# Tuning a nanobody against a Leptolyngbyaceae Apple domain protein

The starting design is a 120-residue nanobody modelled against an Apple domain-containing protein from unclassified Leptolyngbyaceae.

Target: MAILSFSLLATANPSFVIEFRTDRAGMDYNRFTVNSMEECLNACQRDSQCQAFTYVSPGYQPPDLNNQSPICWLKDGVPSAARRTGMISGVRQ

Starting nanobody: DVQLVESGGGLVQPGGSLRLSCAASGDLNNINRVGWYRQAPGKQRELVATIDSRGIKNYADSVKGRFTISRDNAKNTVYLQMNSLRPEDTAVYYCNAVKILDLYSIKIYWGQGTLVTVSS

Co-folded model of the target and the binder:
Amino acid sequence: MAILSFSLLATANPSFVIEFRTDRAGMDYNRFTVNSMEECLNACQRDSQCQAFTYVSPGYQPPDLNNQSPICWLKDGVPSAARRTGMISGVRQ
Amino acid sequence: DVQLVESGGGLVQPGGSLRLSCAASGDLNNINRVGWYRQAPGKQRELVATIDSRGIKNYADSVKGRFTISRDNAKNTVYLQMNSLRPEDTAVYYCNAVKILDLYSIKIYWGQGTLVTVSS
Repeated sequence: MAILSFSLLATANPSFVIEFRTDRAGMDYNRFTVNSMEECLNACQRDSQCQAFTYVSPGYQPPDLNNQSPICWLKDGVPSAARRTGMISGVRQ
Repeated sequence: DVQLVESGGGLVQPGGSLRLSCAASGDLNNINRVGWYRQAPGKQRELVATIDSRGIKNYADSVKGRFTISRDNAKNTVYLQMNSLRPEDTAVYYCNAVKILDLYSIKIYWGQGTLVTVSS
């Protein structure tokens, strides 16, 4: 059932902590290409199951991903943070 | 923490004017930037205007010359004066604030929004 921390009284537009040069690997439930970090943030904000995201610039994905556009990873938990060039993470508050 | 409350939305004829207000309260230390975004139905939320702690203002091209952002520090309130309104300005307008946390992180706060409808 819903956790009471931000249950029925939560705002429609929750705040986020944005973490530059930061990866939060894991707990992914969705991914898609985006044109900007703001699109990734907006997607996470609109989806109540999204607890965190990581925006990855082209060329910073794992080697077996051959992408030309930035990738947005949406997460249903908050993985550990690691400093990482080319990545921006956000955490729902 | 930080709370933002927008007001001033409503129904207005094309060519008309409205002034939006964003009242901020709570822990306002290290607020670096306050701005206005808008979201029309079915569209992505887009930046309209910002004002930073130095007073530097920036505007979306679509509103330059028609909209003016300003700040009253005594009231902790940021305003958006909207003139020469057009039907395409119809949207929910959101206030947002950016707080600097440390070298690599910020916190972004949003208000609940105020509806602006421009209709003939």

Numbering is sequential along each chain, with no antibody scheme. CDR3 lies along a target strand, with binder Y104, I106 and I108 making backbone hydrogen bonds to target F20, I18 and F16, respectively. In the framework, R45 hydrogen-bonds to the target's helical N42 and Q45, while Y94, W110 and G111 meet target N13.

All structures and outcomes here are computed, and none is confirmed by experiment.

## 1. K107W+I108Y

Compared with the start, the binder carrying K107W+I108Y shows a large loss of predicted affinity. Originally, K107 rests against target V17 and Q93, and I108 against target I18. Two bulky rings may crowd the paired strands, but no reliable pose emerges to show this.

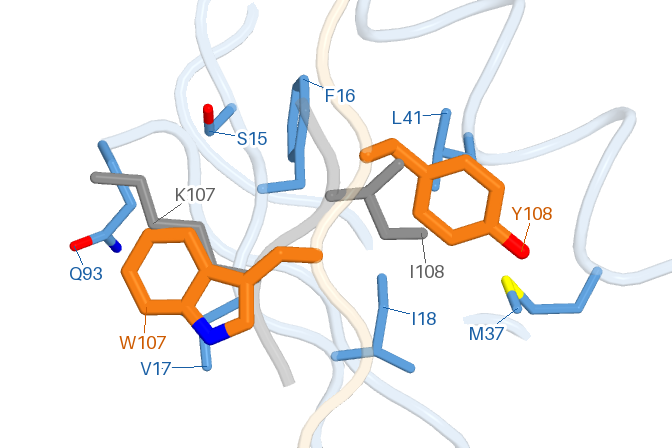
K107W+I108Y near target F16, V17, I18 and Q93, with old side chains gray, new ones orange and target residues blue. These views use one predicted model apiece and draw its polar contacts as dashes; the text follows the consensus of the predictions, so the two can differ.

## 2. Y104S+S105P

With Y104S+S105P, predicted binding suffers badly, and the complex becomes uncertain. Serine removes the ring that lies against target R21 and R83. Proline, replacing the serine beside target E19, restricts the backbone and could distort the strand. Either might be responsible.

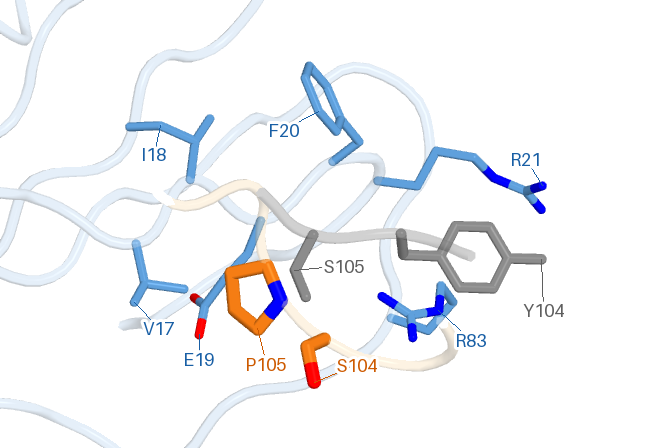
Y104S+S105P laid onto the earlier pose, near target E19, F20, R21 and R83.

## 3. Y104S+I108D

Given Y104S+I108D, the binder is predicted to bind far worse. No dependable pose is found. Besides losing the ring at 104, this variant puts a charge where isoleucine covers target I18, probably a poor match for that hydrophobic surface.

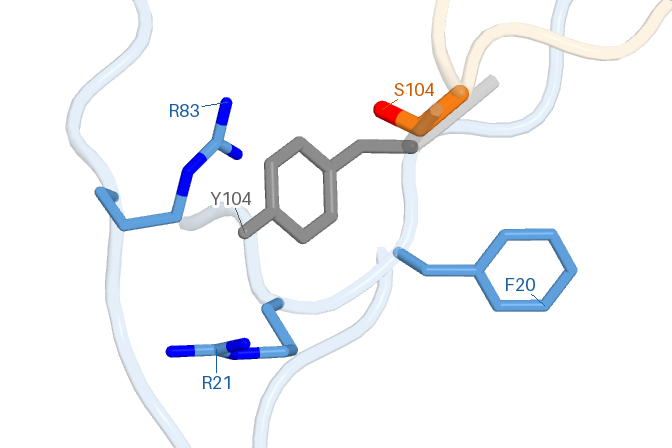
Y104S laid onto the earlier pose, near target F20, R21 and R83.

## 4. S105G+K107L

If S105G+K107L is tested, it is expected to come out far behind the running best. Glycine removes the side chain touching target E19 and may loosen the strand, while leucine brings a branched shape beside target V17. The model cannot place this binder reliably, so the cause stays open.

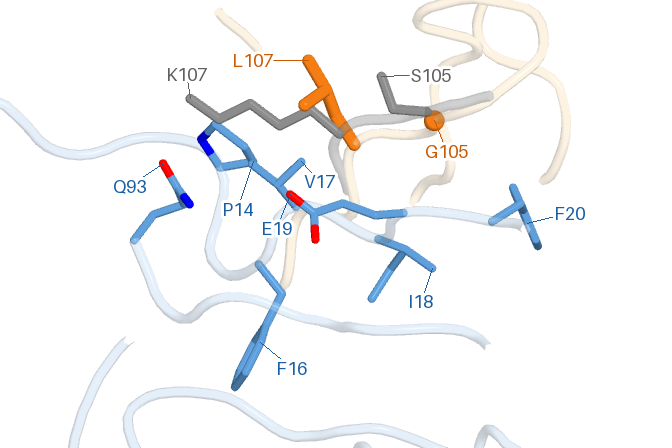
S105G+K107L near target V17, E19 and Q93.

## 5. I106L+K107Y

The predicted effect of I106L+K107Y is strongly unfavorable, with no trustworthy pose. I106 normally fits against target I18 and F20. Leucine is just as hydrophobic but lacks the beta branching that favors strands, and tyrosine adds bulk beside target V17. Either could disturb the pairing.

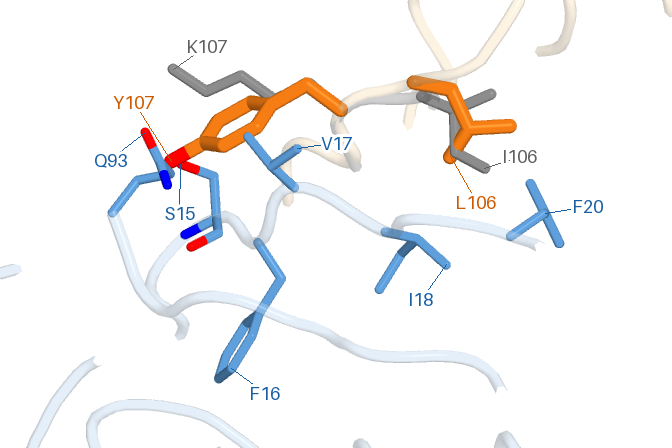
I106L+K107Y laid onto the earlier pose, near target V17, I18, F20 and Q93.

## 6. K107M+Y109H

Relative to the running best, the binder carrying K107M+Y109H gains predicted affinity. Methionine keeps lysine's contacts with target V17 and Q93, offering a similarly flexible chain without the charge. Histidine hydrogen-bonds to target S15, which tyrosine only leans against. Both plausibly help, though their shares are unknown, and both are carried forward.

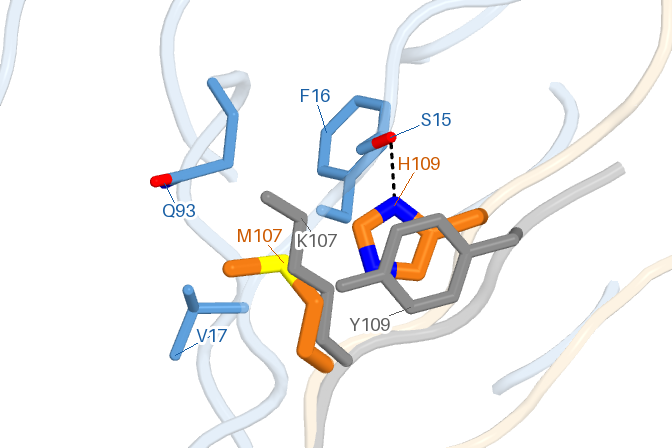
K107M+Y109H near target S15, V17 and Q93.

## 7. Y104R+S105F

With Y104R+S105F, modelled binding suffers heavily and no convincing complex forms. Arginine brings positive charge to the spot where Y104 meets target R21 and R83, so repulsion is plausible. Phenylalanine also replaces a small polar contact to target E19 with a large nonpolar ring.

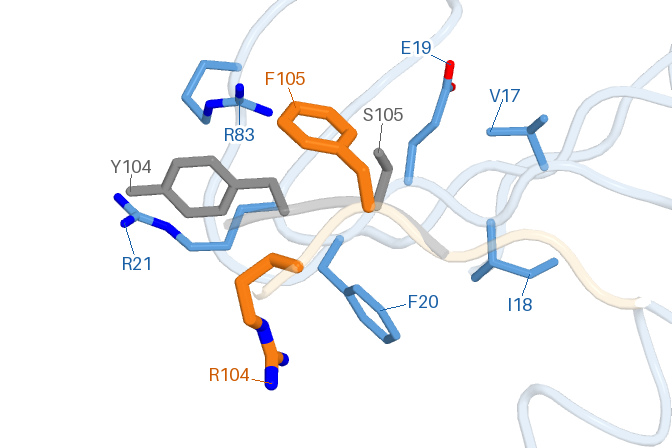
Y104R+S105F laid onto the earlier pose, near target E19, R21 and R83.

## 8. Y104F+M107D

Given Y104F+M107D, the binder is expected to bind much worse, and its placement is uncertain. Phenylalanine preserves the ring at 104. Aspartate looks more disruptive, since it is short, charged and probably unable to cover target V17 as methionine does, but this pair alone cannot establish that.

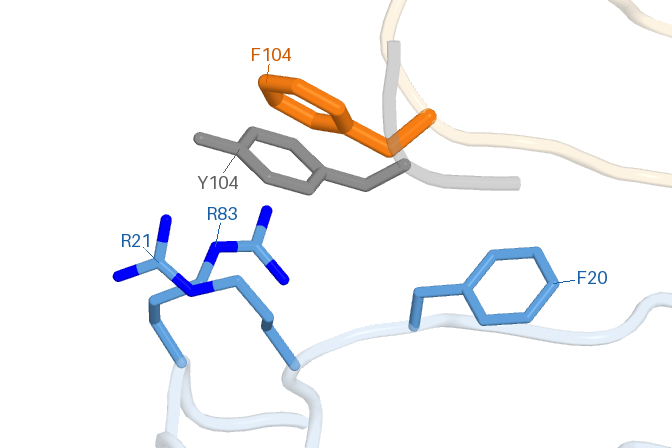
Y104F laid onto the earlier pose, near target F20, R21 and R83.

## 9. I106V+I108T

I106V+I108T is predicted to finish far behind the running best, without a credible pose. Both replacements keep beta branching, but both are smaller and threonine is polar. Strand preference alone seems insufficient, and target I18 and F20 may need the isoleucines' fuller hydrophobic cover.

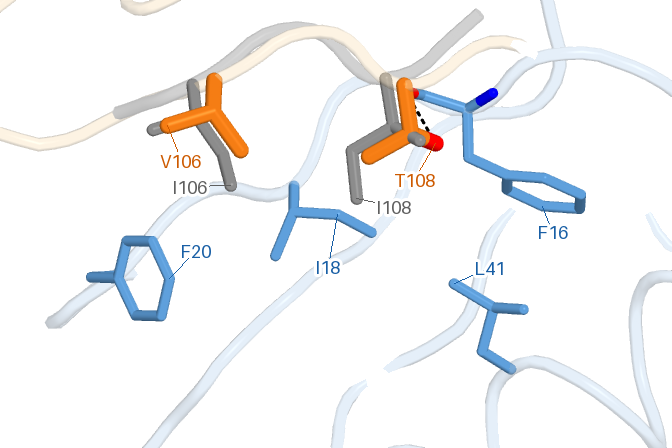
I106V+I108T near target F16, I18 and F20.

## 10. Y104F

Y104F alone has a favorable predicted effect and joins the running best. Phenylalanine retains the backbone bond to target F20 and the packing against target R21 and R83. The starting design's hydrogen bond to R21 is already absent in the preceding best, so the hydroxyl may be dispensable, although the unchanged contacts don't explain the gain. This result also points to M107D as the problem in variant 8.

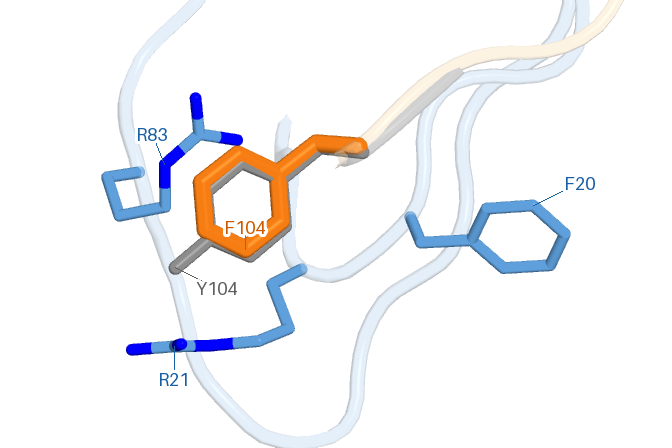
Y104F near target F20, R21 and R83.

## 11. I106Y+H109N

Against the running best, the binder carrying I106Y+H109N loses predicted affinity. Tyrosine preserves the backbone bond to target I18 and the packing on I18 and F20. Asparagine touches target S15 without histidine's hydrogen bond, and framework Q44 loses its bond to target N42. Those lost bonds may matter, but the larger ring could also contribute.

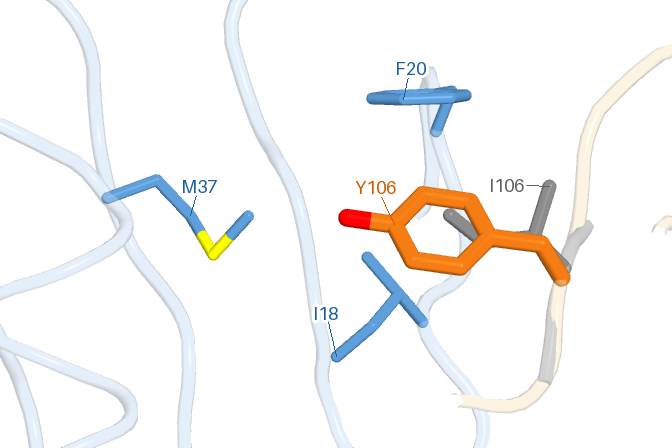
I106Y near target I18, F20 and M37.

## 12. S105A+H109Y

With S105A+H109Y, predicted binding suffers. Alanine gives up target E19 and only grazes V17, I18 and F20. The restored tyrosine makes little contact with target S15 and no hydrogen bond, while binder Q44 loses target E39 and N42. This fits a useful role for H109 without isolating it.

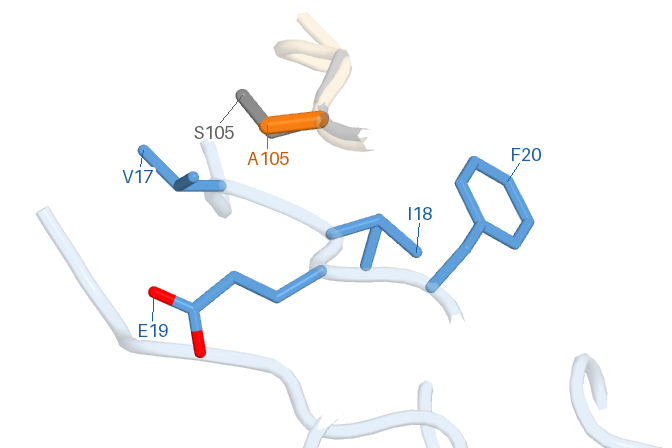
S105A near target V17, I18, E19 and F20.

## 13. N32S+I100P

Given N32S+I100P, the binder is predicted to bind better, and both changes are kept. Neither position, 32 in CDR1 or 100 in CDR3, touches the target consistently before or after. Elsewhere, binder Y94 regains target N13 and W110 picks up target Q45, while Q44 loses its bond to target N42. The benefit is presumably indirect, perhaps from proline stiffening CDR3, but the contacts cannot assign it.

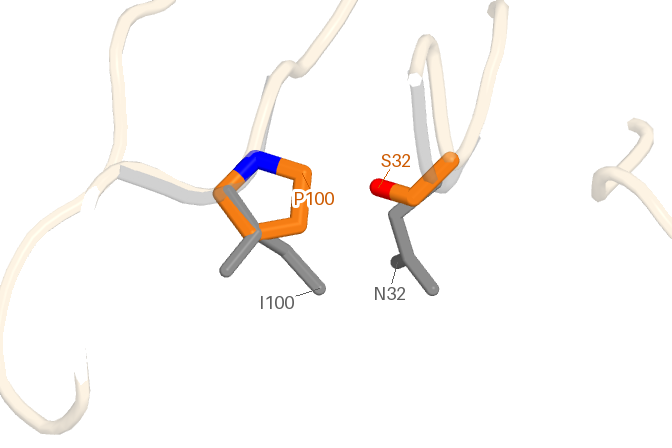
N32S+I100P, with no target residue close enough to draw.

## 14. I106P+M107Q

If I106P+M107Q is tested, it is expected to fall far behind the running best. No reliable pose remains. Proline has no backbone NH to donate where I106 pairs with target I18, a likely problem, and glutamine makes the contact with target V17 more polar.

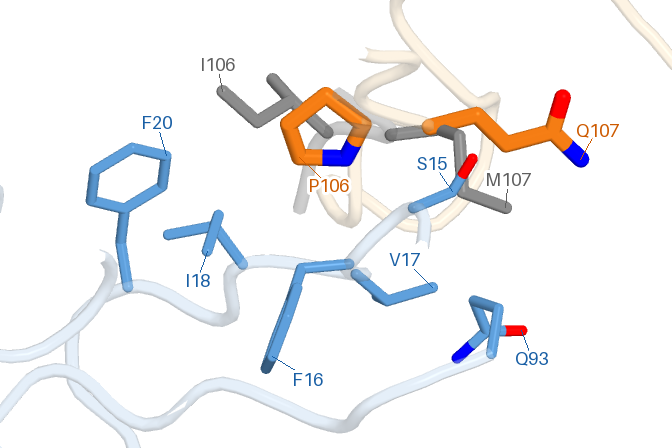
I106P+M107Q laid onto the earlier pose, near target V17, I18, F20 and Q93.

## 15. S105I

The predicted effect of S105I is about neutral, so serine stays. Isoleucine leaves target E19 and just brushes V17 and I18, while binder F104 trades packing on target R83 for F20. The E19 contact therefore appears not to be essential.

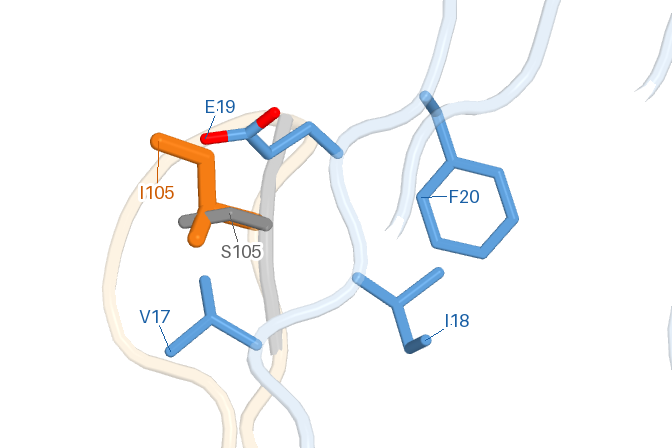
S105I near target V17, I18, E19 and F20.

## 16. S105Y

Compared with the running best, the binder carrying S105Y shows lower predicted affinity. Tyrosine keeps target E19 and adds V17, and binder F104 gains packing on target F20. These extra contacts don't explain the loss, though the ring may be awkward to accommodate.

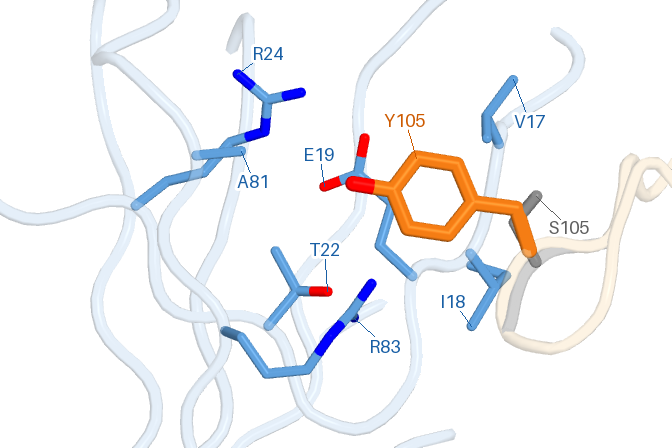
S105Y near target V17, E19, R24 and R83.

## What this target wants

The best design overall is variant 13, carrying N32S+I100P+Y104F+K107M+Y109H. It has a confidently modelled interface and is predicted to bind far better than the start.

Its sequence: DVQLVESGGGLVQPGGSLRLSCAASGDLNNISRVGWYRQAPGKQRELVATIDSRGIKNYADSVKGRFTISRDNAKNTVYLQMNSLRPEDTAVYYCNAVKPLDLFSIMIHWGQGTLVTVSS

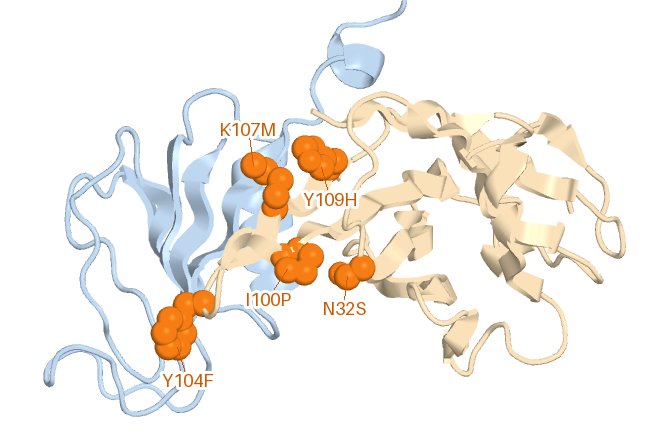
The whole final complex, with the target pale blue, the binder pale orange and side chains that differ from the start as orange spheres.

The predictions favor a CDR3 strand whose positions 104, 106 and 108 pair with the backbone of target F20, I18 and F16. They favor phenylalanine at 104 against target R21 and R83, and isoleucines at 106 and 108 over the hydrophobic patch around target I18. Between these, serine suffices at 105, and flexible, uncharged methionine at 107 suits target V17 and Q93. Histidine at 109 supplies a hydrogen bond to target S15.

Around that strand, the favored design keeps L101 on target V17, Q44 and R45 against the target helix, and Y94, W110 and G111 at target N13. S32 and P100 help as a pair, apparently indirectly.

The predictions argue against tyrosine at 105 and aspartate at 107. Proline or glycine within the paired strand, loss of the ring at 104, big rings at 107, and replacement of either isoleucine also look risky, though that evidence comes entirely from paired changes.